# A minibinder against subunit D of 1,2-phenylacetyl-CoA epoxidase

The binder covers a surface of 1,2-phenylacetyl-CoA epoxidase subunit D where several loops meet the end of the C-terminal helix and its short tail. The patch mixes hydrophobic side chains, acidic groups and exposed backbone.

Target sequence: MPAESELVDALKEVIDPELMVNIVDLGLVYEVTPPTEEGGEAKVSMTLTSPACPAGPQIMQNAKAAVERVEGVGECDVTLTMDPPWSPERMTEDARDQLGIF

Starting binder, 91 residues: GLRRVNRREFERMLERQARRQGVVDPEVAAIVIRRAMRIAELYSGLEGPEFELVLPEHELRRMAARLVRKQYEMVLRERRRERERRRRHHQ

In silico complex, binder last:
Amino acid sequence: MPAESELVDALKEVIDPELMVNIVDLGLVYEVTPPTEEGGEAKVSMTLTSPACPAGPQIMQNAKAAVERVEGVGECDVTLTMDPPWSPERMTEDARDQLGIF
Amino acid sequence: GLRRVNRREFERMLERQARRQGVVDPEVAAIVIRRAMRIAELYSGLEGPEFELVLPEHELRRMAARLVRKQYEMVLRERRRERERRRRHHQ
């Protein structure tokens, strides 16, 4: 069975096309639950930088696809939540430096 | 003292910084300014016509300069990688 860290690493492939930074470094991934058995269902709880983000559906589909490519994952259920709402403080230091906020 | 700038005023600051930093290709400048403005919106928590920043003048200038520099560097890296992929594809 895959570890949580393997799923998180896979999610780093997913880029927010507005910012060109991966969704993990942006702090968009709130929770990752690996499957409890080989070939089982993984779960991802995530958010977007704003409720009206037009790239939202594509980012979520890309997250689902990235996790499903991990060996041992049969299906990934991606849930969008705005609770808590995203904030820039959730970004890693590397993401903030890349963007020029810091 | 604090200066209040709206979206268009901050966009002009970004345009000035792009010129100062030698971003001469209009297509590249447009991308840099668009991305920099988006990041400023995330920083302020206000988007579109509601956008504003309230900061000391020197902090506004520093922010604009840093955003342009970082976004320009990113665009240049993207274009370099694109050229490398095309060379390998055509070999």

All structures and binding outcomes described here come from computation, not experiment.

From binder helix 2, I39 rests against target L99 and I101, L42 against target L19, and Y43 against target I101. On binder helix 3, R66 meets target G100 and F102, hydrogen-bonding to the latter's backbone, and L67 also covers G100. Binder K70 forms a salt bridge with target D97, Q71 hydrogen-bonds to the backbone of target L99, and M74 touches target M20.

Each round mutates the parent sequence, meaning the best binder so far.

## Round 1: I39L+Q71V

I39L+Q71V gives a large predicted loss, and the model cannot place the binder reliably. Leucine shifts the branch point of the side chain facing target L99 and I101, while valine cannot make glutamine's hydrogen bond to the L99 backbone. Either could be responsible.

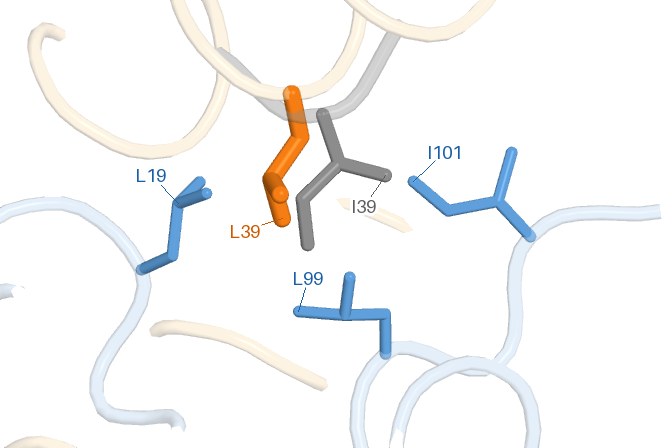
Binder I39L beside target L19, L99 and I101, with the old side chain gray, the new one orange and target residues blue. These views use one predicted model apiece and draw its polar contacts as dashes; the text goes by what most predictions agree on, which may be fewer bonds.

## Round 2: L67Y+Q71V

L67Y+Q71V is predicted to destabilize the complex, leaving its geometry uncertain. The same hydrogen-bonding side chain is removed, and tyrosine may be too bulky where leucine lies against target G100.

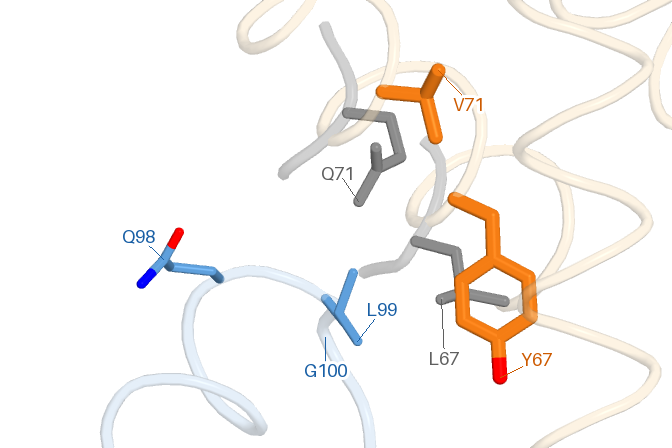
Binder L67Y+Q71V with target Q98, L99 and G100.

## Round 3: I39T+E47I

With I39T+E47I, the design is far less likely to bind, by the model, and no dependable arrangement emerges. Threonine brings a hydroxyl to the hydrophobic contact with target L99 and I101, which is probably costly. Binder loop residue E47 only grazes target S50, though its replacement may contribute.

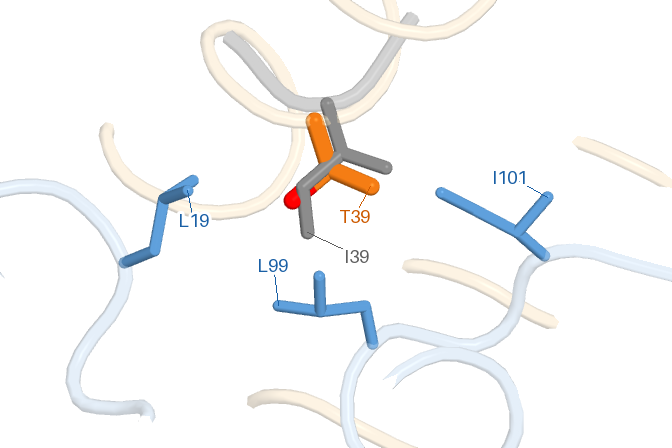
Binder I39T near target L19, L99 and I101.

## Round 4: V24P+L42F

V24P+L42F brings a large predicted loss, with no clear docking. Phenylalanine may overfill the space where binder L42 meets target L19. V24 has no lasting target contact, but proline could distort its loop.

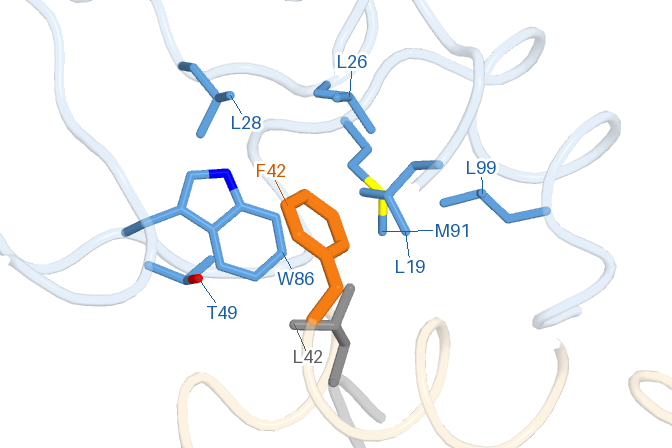
Binder L42F among target residues including L19, T49 and W86.

## Round 5: R35P+L42Y

R35P+L42Y is predicted to destabilize the complex severely, and the binder's placement is unresolved. Binder R35 only brushes target E18 and M20, but it lies in helix 2, where proline would interrupt backbone hydrogen bonding. Tyrosine may also crowd target L19.

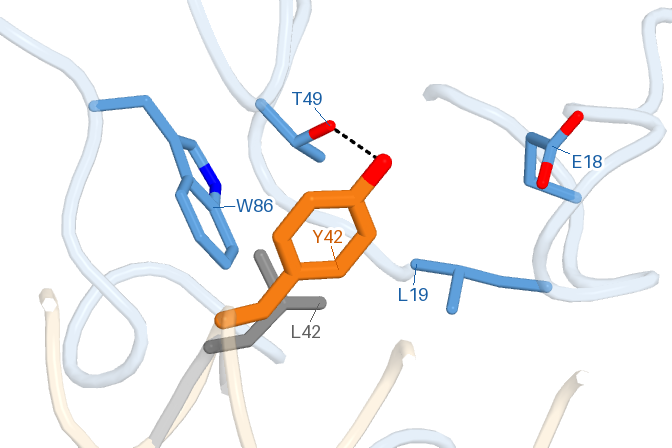
Binder L42Y with target E18, L19, T49 and W86.

## Round 6: L42I+L53I

L42I+L53I leaves predicted binding about unchanged, so the parent sequence stays. Binder I42 keeps the contact with target L19 and adds W86, suggesting that another aliphatic shape fits. Position 53, on a binder strand, has no steady partner on the target either way. Elsewhere, binder R38 gains a hydrogen bond to target T49 as R66 loses its bond to target F102.

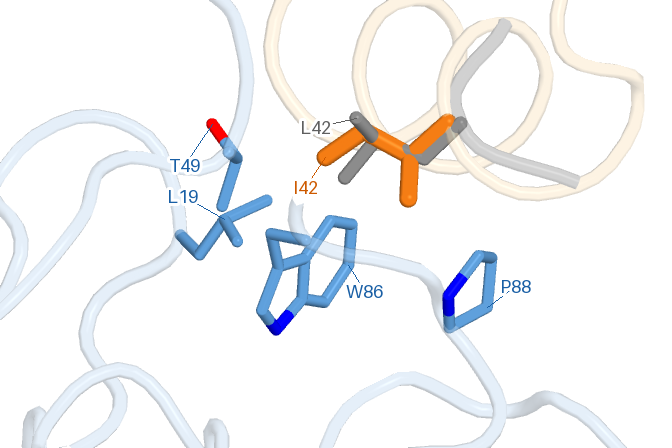
Binder L42I beside target L19, T49, W86 and P88.

## Round 7: R7Y+L42F

For R7Y+L42F the predicted loss is large, and the model settles on no binding mode. R7, in binder helix 1, makes no persistent target contact. Every variant so far with a ring at position 42 has fared badly, which points to crowding there, although each carries a second mutation.

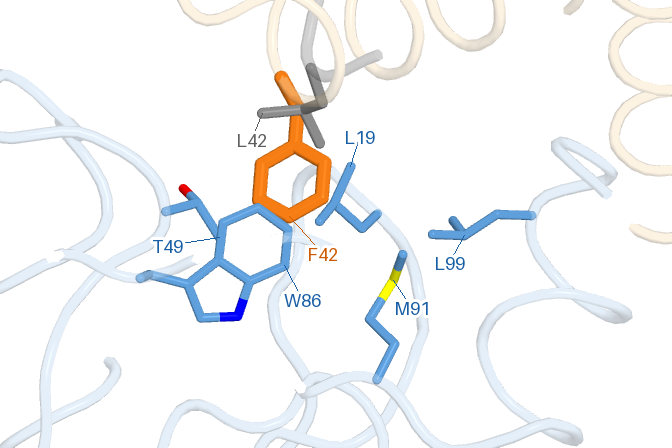
Binder L42F with target L19, T49, W86, M91 and L99.

## Round 8: R35Y+R62A

R35Y+R62A gives a predicted gain and becomes the parent sequence. Binder Y35 lies against target E18 and M20, which arginine only skimmed, plausibly because its ring offers a broad, rigid surface. Position 62 has no steady target contact, but alanine may favor helix 3, so the credit cannot be assigned. Binder R38 gains a hydrogen bond to target T49 and K70 gains one to the backbone of target D97, while R66 loses its bond to target F102.

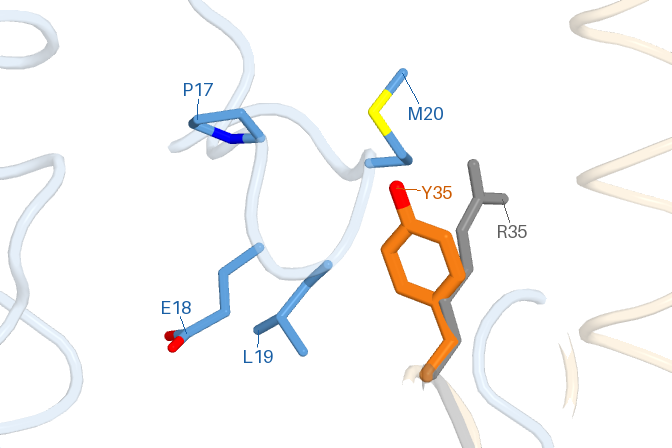
Binder R35Y beside target P17, E18, L19 and M20.

## Round 9: R66N+K70G

R66N+K70G makes binding far less likely, by the model, and yields no trustworthy complex. Glycine removes the salt bridge to target D97 and the packing along L99 and G100, and may loosen binder helix 3. Asparagine is probably too short to reach target G100 and F102 as arginine does.

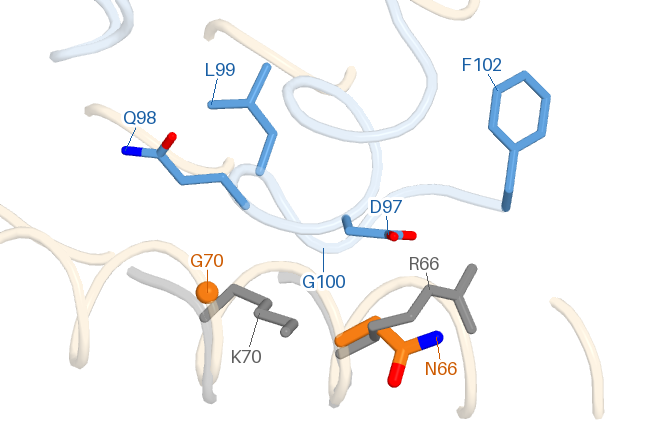
Binder R66N+K70G with target D97, Q98, L99, G100 and F102.

## Round 10: L67T+M74W

L67T+M74W produces a large predicted loss, without a well-defined interface. Binder L67 only lightly touches target L99, G100 and I101 in this parent, but polar threonine may suit that neighborhood poorly. Tryptophan may not fit where flexible M74 meets target M20.

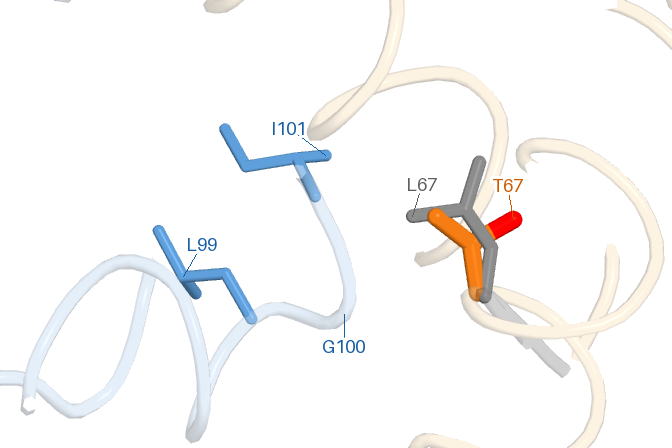
Binder L67T near target L99, G100 and I101.

## Round 11: I39V+L67V

I39V+L67V is predicted to stabilize the complex, and both mutations carry forward. Binder V39 retains the contacts with target L99 and I101, while V67 sits against target G100, which leucine only grazed. Binder Y43 regains its contact with target I101, and K70 adds target Q98. Together, the smaller side chains may let the target's tail settle closer to both helices.

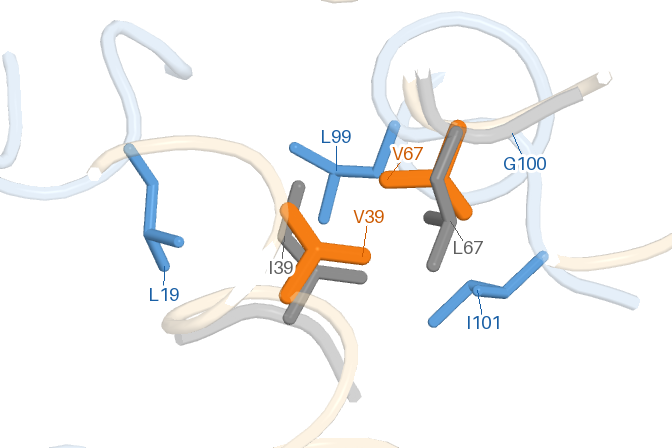
Binder I39V+L67V with target L19, L99, G100 and I101.

## Round 12: V39F+Q71W

V39F+Q71W causes a large predicted loss, and the binder's position becomes uncertain. Both mutations add bulky rings near target L99, probably crowding it, and the glutamine that bonds to its backbone is gone.

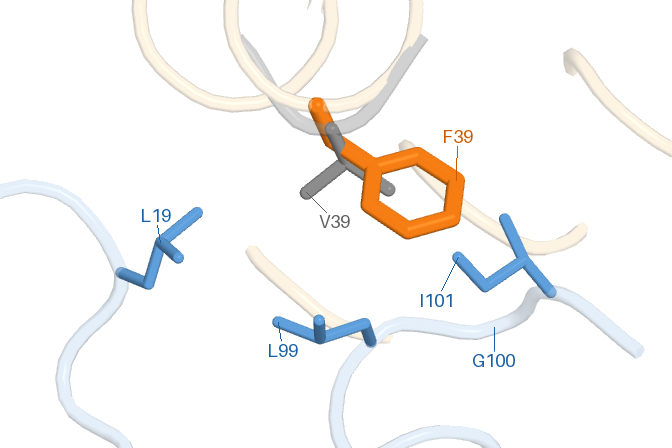
Binder V39F, laid onto the parent's pose, with target L19, L99, G100 and I101.

## Round 13: V39I+K70R

V39I+K70R is predicted to destabilize the complex greatly. Yet binder I39 still meets target L99 and I101, and R70 keeps the salt bridge to target D97 while bonding to its backbone. Binder Y35 does lose target M20, but the contacts hardly explain so large a drop.

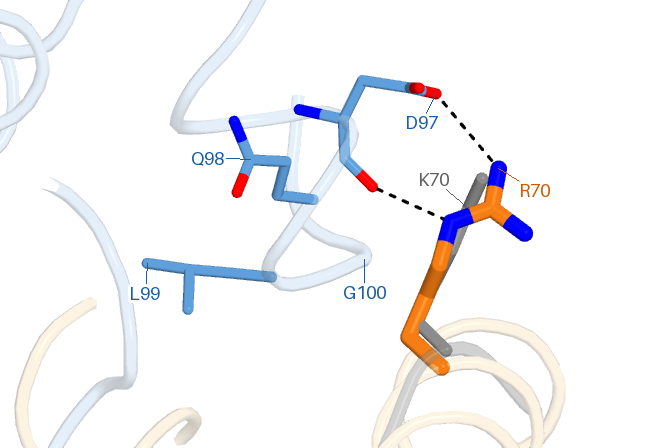
Binder K70R beside target D97, Q98, L99 and G100.

## Round 14: R38K+R66V

The R38K+R66V variant is less likely to bind, by the model. Binder R38, in helix 2, forms a salt bridge with target E18 and a hydrogen bond with T49, whereas lysine merely skims target E18 and L19 despite having the same charge. Binder V66 still touches target G100 but loses the bond to its backbone and the contact with F102. Both changes plausibly matter.

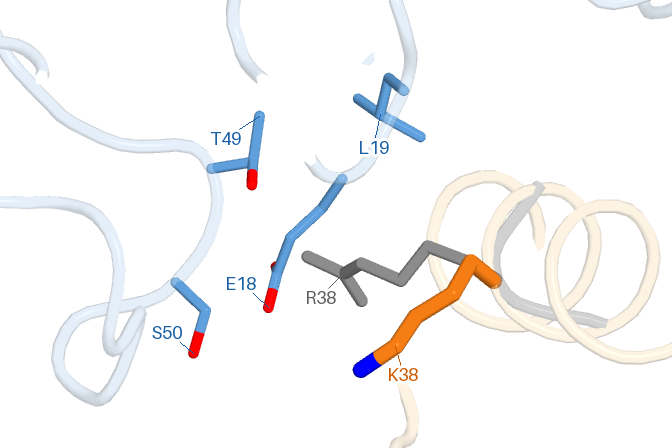
Binder R38K with target E18, L19, T49 and S50.

## Round 15: V67M+K70D

V67M+K70D leads to a large predicted loss, with no reliable docked structure. Aspartate would put a negative charge opposite target D97, likely turning attraction into repulsion. Methionine may also be too long beside target G100.

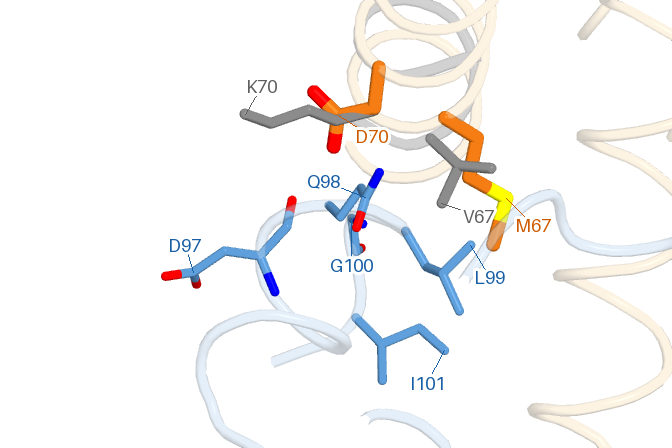
Binder V67M+K70D with target residues D97 through I101.

## Round 16: Y35R+L42I

Y35R+L42I gives a predicted loss and is not kept. Binder R35 holds target M20 but loses E18, while I42 keeps target L19, T49 and W86 and adds P88. On binder helix 3, K70 leaves target G100, Q71 loses its bond to target L99, and M74 moves from target M20 to Q98. Since L42I appeared earlier in a neutral pair, losing tyrosine is the likelier cause.

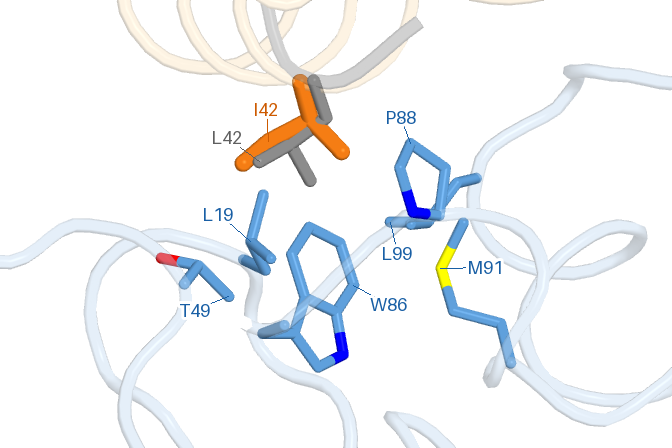
Binder L42I among target residues including L19, T49, W86 and P88.

## The final design: R35Y+I39V+R62A+L67V

The best design is the one from round 11, a large predicted gain over the start with a confidently modelled interface.

Final sequence: GLRRVNRREFERMLERQARRQGVVDPEVAAIVIRYAMRVAELYSGLEGPEFELVLPEHELRAMAARVVRKQYEMVLRERRRERERRRRHHQ

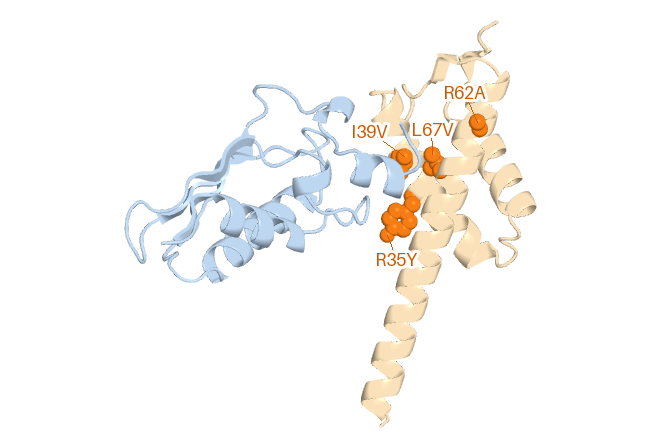
The final complex, with the target pale blue, the binder pale orange and side chains that differ from the start as orange spheres.

## What this target wants

On binder helix 2, the predictions favor tyrosine at 35 against target E18 and M20, and arginine at 38 bridging target E18 and T49. They favor a compact hydrophobic center: valines at binder 39 and 67 against target L99 through I101, Y43 beside target I101, and leucine or perhaps isoleucine at 42 over target L19 and W86.

On binder helix 3, the favored design reaches the target's C-terminal backbone through R66 and Q71, pairs lysine 70 with target D97, and covers target M20 with M74 and E78. Binder loop residue E47 adds a hydrogen bond to target S50.

The predictions disfavor variants with aromatic rings at binder 39, 42, 67, 71 or 74, threonine in the hydrophobic center, proline or glycine in the contacting helices, or an acid facing target D97. Even swaps between lysine and arginine accompany predicted losses. Because every round changes a pair of residues, these single-position preferences remain inferences.